Nanobody substitutions against an ABM domain-containing protein

Target, the ABM domain-containing protein: MTTSSTAVTVIARLRAAPGQEAAVRRQALSLVAPALAEPGCLSYRPYEDPLEPGSWIVVEEWTDRAAFDAHLRSPHLAAAMAAGPELLSGPPQETVLVRAD

Starting nanobody, numbered sequentially along the chain: QVQLVESGGGMVQPGGSLRLSCAASGFTFDDYWMSWVRRAPGKGPEWVSTINTNGGIPYYADSVKGRFTISRDNAKNTLYLQMNSLKPEDTALYYCARGTRFYPDTDGLDYWGQGTQVTVSS

Predicted starting complex, target first:
Amino acid sequence: MTTSSTAVTVIARLRAAPGQEAAVRRQALSLVAPALAEPGCLSYRPYEDPLEPGSWIVVEEWTDRAAFDAHLRSPHLAAAMAAGPELLSGPPQETVLVRAD
Amino acid sequence: QVQLVESGGGMVQPGGSLRLSCAASGFTFDDYWMSWVRRAPGKGPEWVSTINTNGGIPYYADSVKGRFTISRDNAKNTLYLQMNSLKPEDTALYYCARGTRFYPDTDGLDYWGQGTQVTVSS
């Protein structure tokens, strides 16, 4: 029986710079389809705080850490990261988790 | 063992400049995001700036944007902070801190230097 806990969950938190809320929304949504097409992406779900426009969380599930590491090298993420200093009030905050069960 | 040693602090008049350095050892410097954090008298730590692994993507707190420049020289395992147009409000103990491996997480600063004092007064 294979273990069920090789998957990783990633919580990415983003905050738009003042005036960049619409641009951050467009970028966050634009990453969904490319991320879901990556090998090992189990889910990729952006959420915006309805009371704080421009505050986003992306909940990601990957089959293993290697799949997430490959995502970090993807062209679509690299393009998004390069735009970060103009669009975001600070770097994305990413937390990488392993399910306890 | 991970070591981060800051230098370049000192006393300077308002409008002056300083360049901070942080010598890193004990880890693969190129794999890590790196940050500067400062602690002013009577305040908790304040994030100042963060830079990605290859130095191409810098971030700044609003309070220092346009005045400070973060950079790194991976061949020398050294992080820098060029501070221009210094104000009394910039007076603080400045720390070099190691971020996470490959990805950004400024809440995950796991190793800190001892800090270098910057004092801006007339």

All structures and binding outcomes below were computed, and none was measured.

1. The G108A variant of the binder kept its predicted affinity. Neither glycine nor alanine at this CDR3 position made steady contact with the target. Binder P104 stopped packing against target E94, at no evident cost. The starting design remained the baseline.

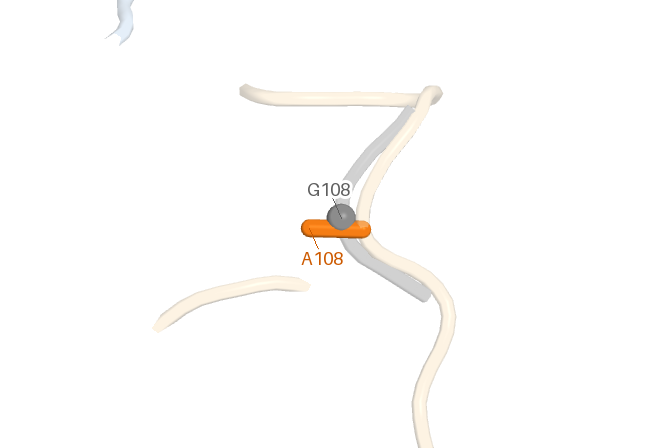
G108A, with the old side chain gray and the new one orange; target residues, blue in other close-ups, are too distant to be drawn. Dashes in these pictures mark polar contacts in a single prediction; only those that persist from model to model count as bonds in the text.

2. Introduced into the baseline, Y59F produced no net change in modelled binding. In CDR2, tyrosine had rested on target G84, P85, G90 and P91. Phenylalanine kept these contacts and added target L88, suggesting that the ring mattered and the hydroxyl was dispensable. The baseline kept Y59.

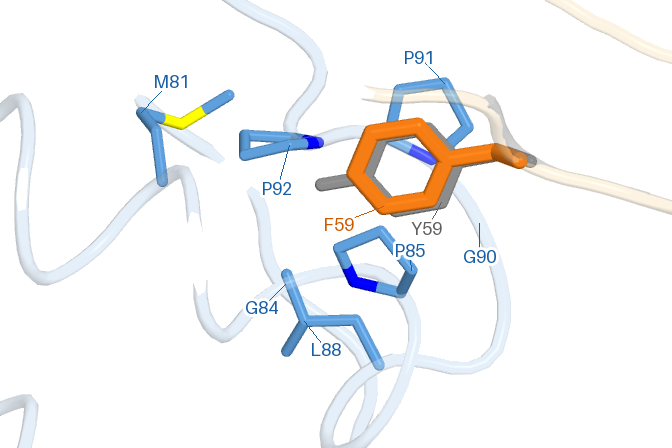
Y59F beside target G84, P85, L88, G90 and P91.

3. F102I within CDR3 disfavored predicted binding. Isoleucine packed against target L72, which phenylalanine had only grazed, but binder Y103 lost its packing with target V96, and binder P104 with target E94. The branched side chain may have gained its contact by displacing its neighbors. It was not kept.

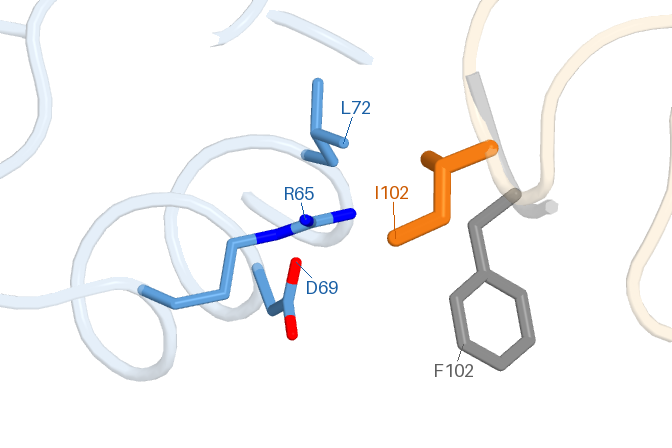
F102I beside target R65, D69 and L72.

4. For T50V, Y59L and D105G together, computed binding was sharply down. In CDR2, T50 had touched target P91 and Y59 had covered the glycine- and proline-rich patch around it, while D105 in CDR3 had lain against target E94. The variant could not be placed reliably, and the loss could not be assigned to any one substitution. All were dropped.

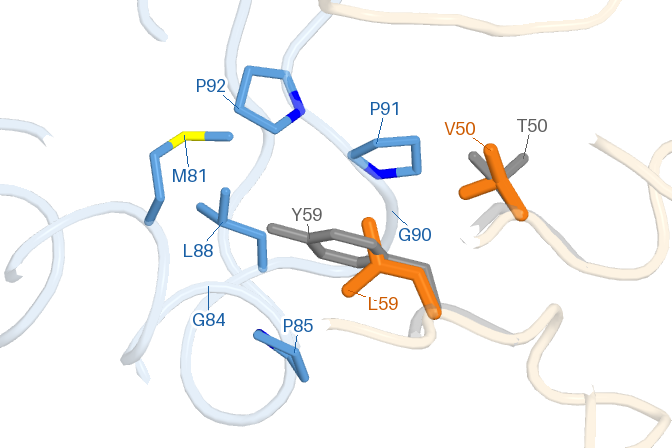
Y59L and T50V laid onto the earlier pose, near target G84, P85, G90 and P91.

5. The Y59P variant lost much of its predicted affinity. No dependable binding pose emerged. Proline removed the aromatic ring that had spanned target P85 and P91, and may also have distorted the CDR2 backbone. The baseline was unchanged.

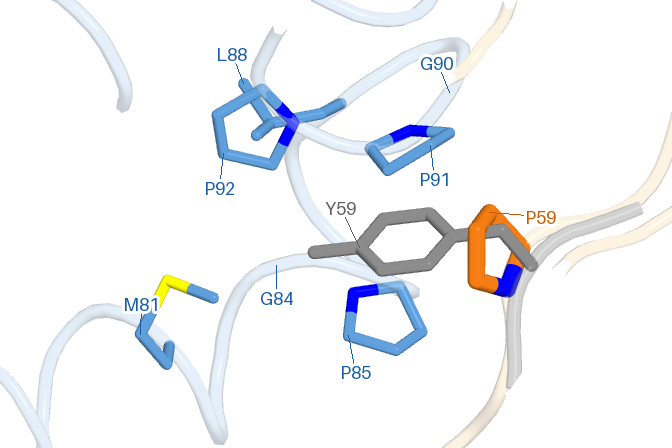
Y59P laid onto the earlier pose, near target G84, P85, G90 and P91.

6. Placed in the baseline, D105S left expected binding about the same. Aspartate had packed against target E94, whereas serine hydrogen-bonded to that residue's backbone. The exchange appeared roughly even, and D105 stayed.

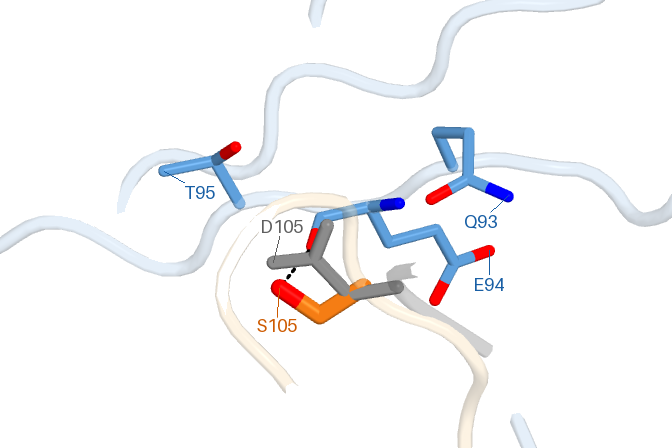
D105S beside target Q93, E94 and T95.

7. Y59I within CDR2 strongly disfavored modelled binding. The binder's position on the target became uncertain. Isoleucine is hydrophobic but lacks the flat face that tyrosine and phenylalanine can lay over prolines and glycine backbone, so shape probably mattered here. Y59 was retained.

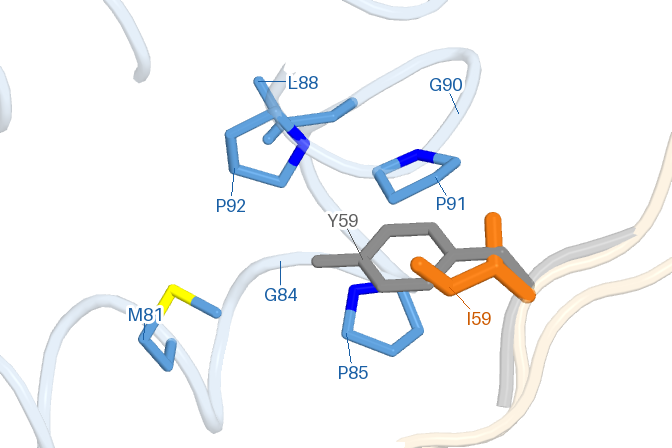
Y59I laid onto the earlier pose, near target G84, P85, G90 and P91.

8. For D107G, predicted binding was down. The backbone of this CDR3 residue had hydrogen-bonded to target Q93, which glycine only brushed, and binder D105 lost its packing with target E94. Because the lost bond came from the backbone, added loop flexibility was a plausible cause. D107 stayed.

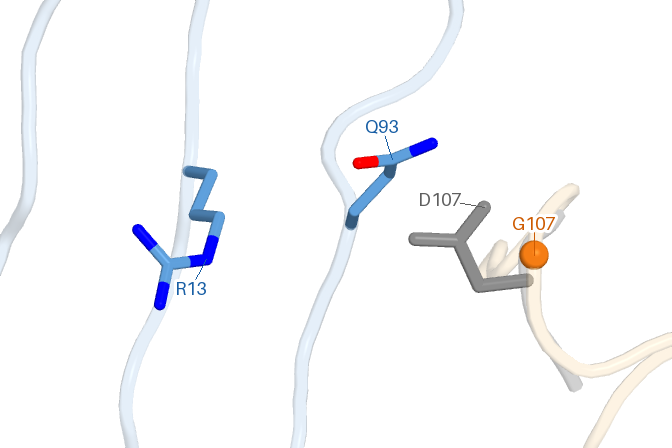
D107G beside target R13 and Q93.

9. The variant carrying D31E, R101K and F102G gained predicted affinity. Position 31 in CDR1 had no stable target contact before or after. In CDR3, R101 had skimmed target R65, whereas K101 hydrogen-bonded to it through the binder backbone. Position 102 stayed in marginal contact with target L72. Glycine may have let the loop settle, but no substitution was tested alone. This variant became the baseline.

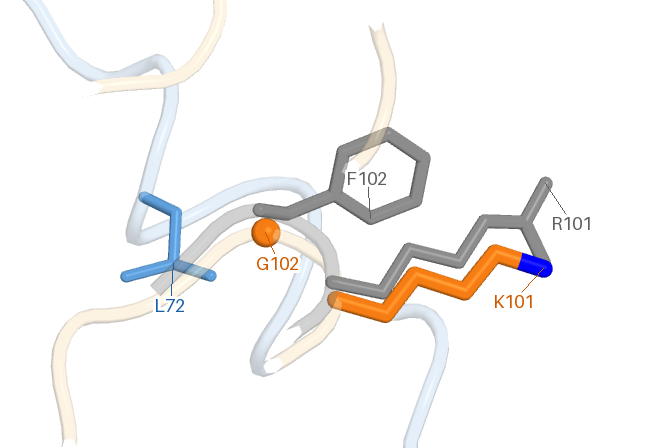
F102G and R101K with target L72.

10. Introduced into the new baseline, D105R produced a gain in computed binding. Both residues only grazed target P92, Q93, E94 and T95, so the contacts did not explain it. A positive charge near the acidic target E94 may have helped, which would fit the neutral result for uncharged serine in the earlier background. R105 was carried forward.

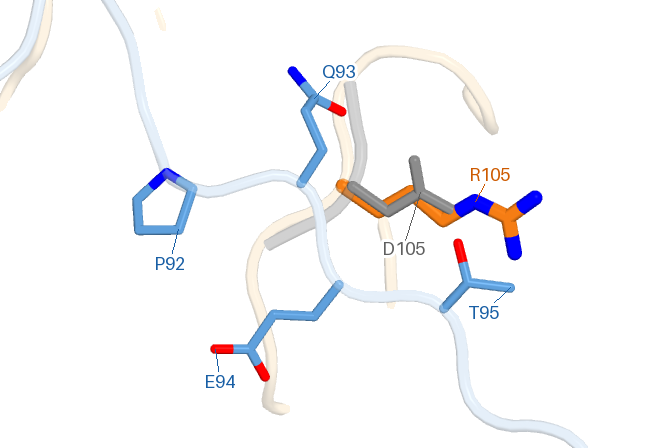
D105R beside target P92, Q93, E94 and T95.

11. P104A within CDR3 strongly disfavored predicted binding. Proline had nestled against target M81, P92 and E94, with a backbone-to-backbone hydrogen bond to E94. Alanine kept only a faint contact with target P92, and binder T106 lost its backbone bond to target Q93. The ring probably both filled this site and braced the loop. P104 stayed.

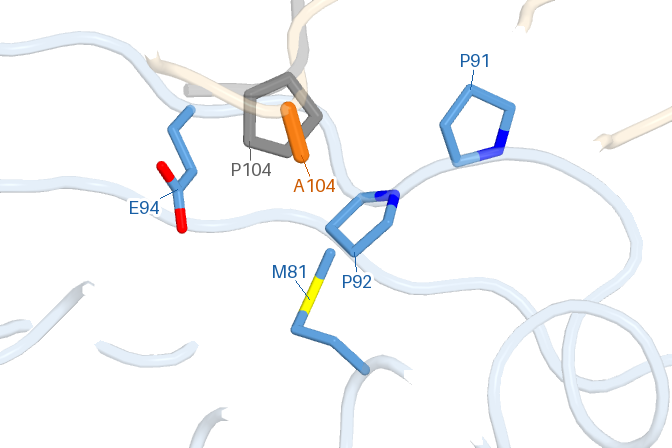
P104A beside target M81, P91, P92 and E94.

12. For T106G, modelled binding was down. This CDR3 threonine had packed against target P91 and hydrogen-bonded to target Q93 through both backbone and side chain. Glycine instead bonded to the backbone of target E94. Binder R105 gained packing with E94 while binder P104 lost it, and binder Y103 left target V96, suggesting a less favorable loop placement. T106 stayed.

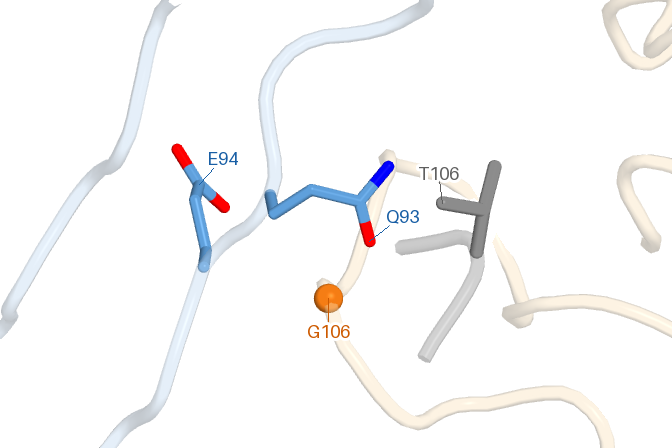
T106G near target Q93 and E94, with the old binder laid onto the new pose.

13. The Y103L variant lost predicted affinity. The CDR3 tyrosine had bridged target L72 in a helix and target E94 and V96 in a strand. Leucine held only E94, and binder T106 lost its backbone bond to target Q93. The shorter side chain seemed unable to span the site and was not kept.

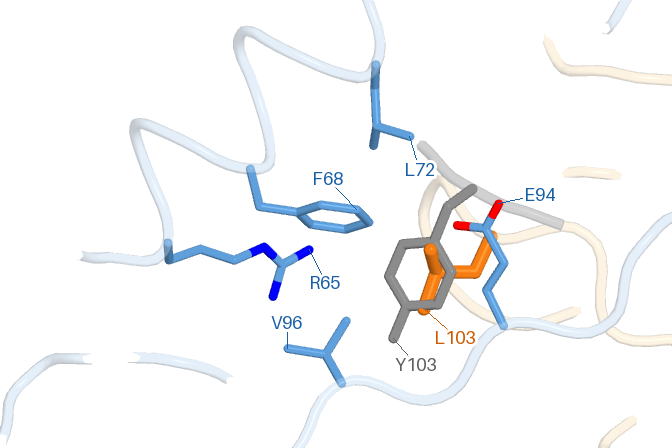
Y103L beside target F68, L72, E94 and V96.

14. Placed in the baseline, Y103R produced a loss in expected binding. Arginine still packed against target L72 and E94 and formed a salt bridge with E94, but missed target V96. Packing with E94 passed from binder P104 to binder R105, and binder T106 lost its side-chain bond to target Q93. The charge pair apparently could not replace the ring's fit. Y103 stayed.

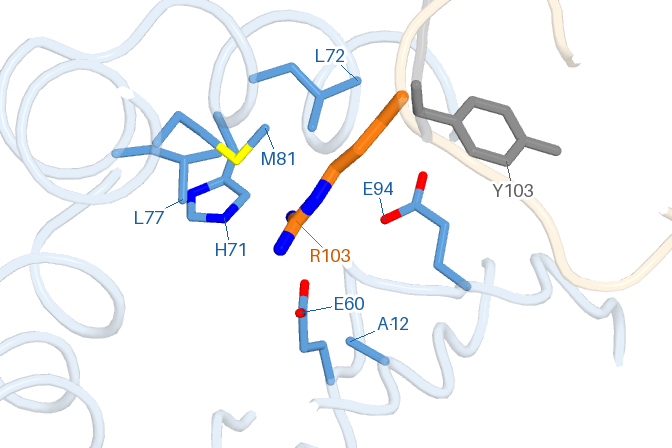
Y103R beside target E60, H71, L72, M81 and E94.

15. Y103A within CDR3 disfavored computed binding. Alanine gave up target L72 and V96 and scarcely reached target E94, while binder P104 lost its backbone bond to E94. Each replacement of Y103 had cost a neighbor a hydrogen bond, suggesting that tyrosine also helped position the loop. The baseline was unchanged.

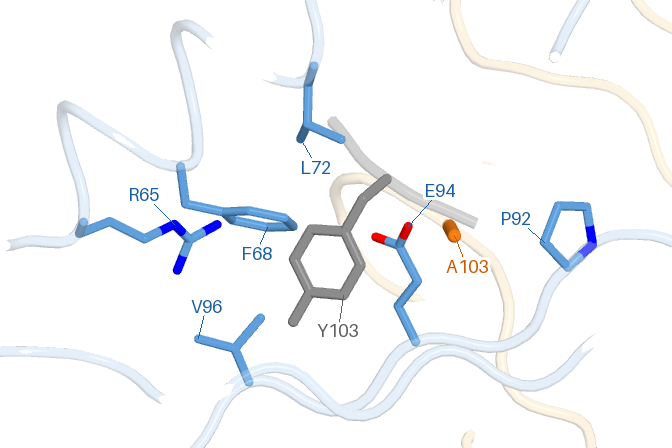
Y103A beside target F68, L72, E94 and V96.

16. For G108A, now in the altered baseline, predicted binding was up. Position 108 still had no steady target contact. Elsewhere, binder Y59 gained packing with target P92 and binder Y103 with target F68. The backbone bond from binder K101 to target R65, which had lapsed since step 9, returned, while binder T50 lost contact with target P91. Alanine may have restricted CDR3 to a better-fitting shape, and the contrast with step 1 suggested that this depended on the intervening substitutions. A108 was carried forward.

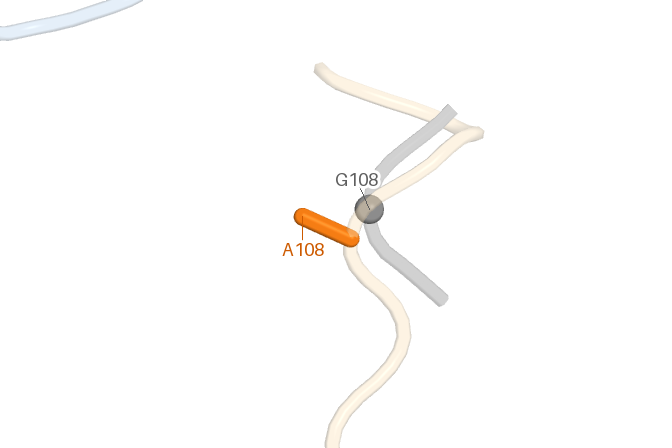
G108A, with no target residue close enough to be drawn.

17. The P58V variant lost modelled affinity. Both residues at this CDR2 position only brushed target P85, and binder T50 regained target P91, so the contacts left the loss unexplained. Proline may have steadied its binder neighbors I57 and Y59. P58 stayed.

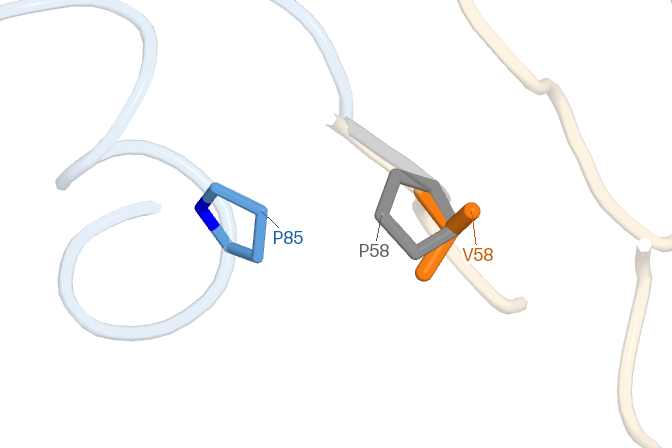
P58V beside target P85.

18. Introduced into the baseline, P104M produced a large loss in predicted binding. Methionine kept the backbone bond to target E94 and packed against target P91 and P92, but no longer against target M81 or E94. Together with P104A, this suggested that proline's compact, rigid ring mattered more than hydrophobic bulk. P104 was retained.

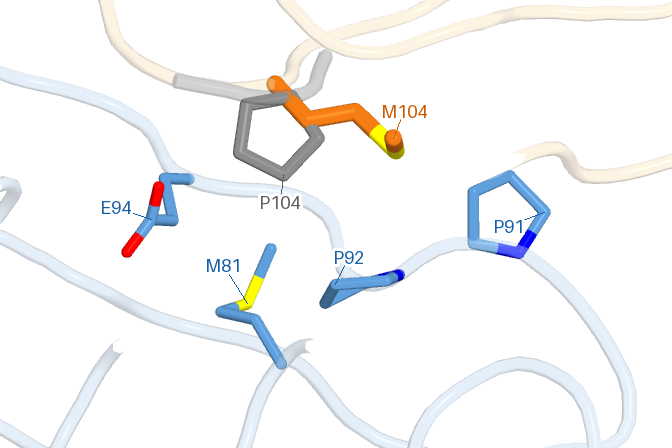
P104M beside target M81, P91, P92 and E94.

19. Y59N within CDR2 strongly disfavored computed binding. Tyrosine had covered target G84, P85, G90, P91 and P92, whereas the variant had no reliable pose. A small polar amide was presumably a poor match for this largely nonpolar patch. The baseline was unchanged.

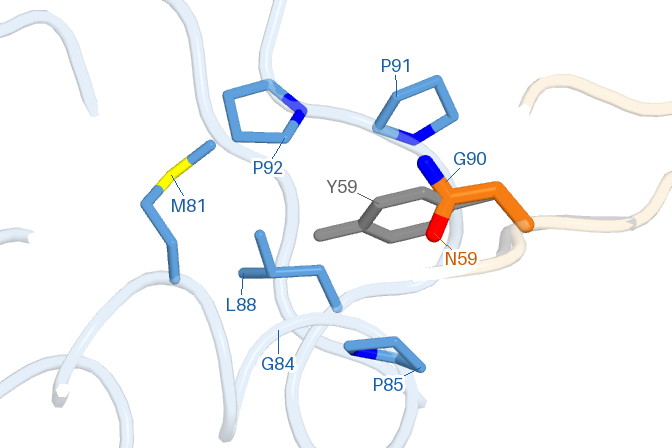
Y59N laid onto the earlier pose, near target G84, P85, G90, P91 and P92.

The best design came from step 16 and carried D31E, R101K, F102G, D105R and G108A. It was predicted to bind far better than the start, with a confidently modelled interface.

Final sequence: QVQLVESGGGMVQPGGSLRLSCAASGFTFDEYWMSWVRRAPGKGPEWVSTINTNGGIPYYADSVKGRFTISRDNAKNTLYLQMNSLKPEDTALYYCARGTKGYPRTDALDYWGQGTQVTVSS

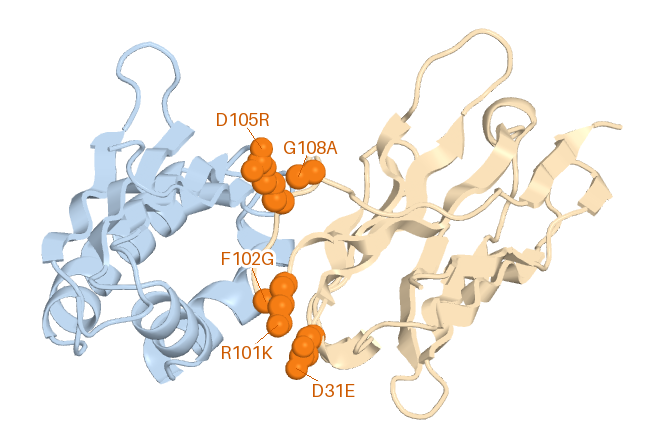
The final complex, with the target pale blue, the binder pale orange and the side chains that differ from the start as orange spheres.

Against this target, the predictions favored an aromatic ring at binder position 59, tyrosine or phenylalanine, over target G84, P85, G90 and P91. They also favored proline at binder 104, against target M81 and P92 and backbone-bonded to E94. Tyrosine at binder 103 linked target F68 and L72 with E94 and V96, and threonine at binder 106 supplied hydrogen bonds to target Q93. Binder W33, W47 and I57 added hydrophobic packing around target M81, A82, P85 and P91, but were never varied.

The predicted gains came from around these anchors: the combined substitutions at binder 31, 101 and 102, arginine at 105, and alanine at 108 once the others were present. The models most strongly disfavored nonaromatic residues at binder 59 and replacements of P104. They also disfavored leucine, arginine or alanine at 103, glycine at 106 or 107, isoleucine at 102 and valine at 58, even where the substitution brought a new contact.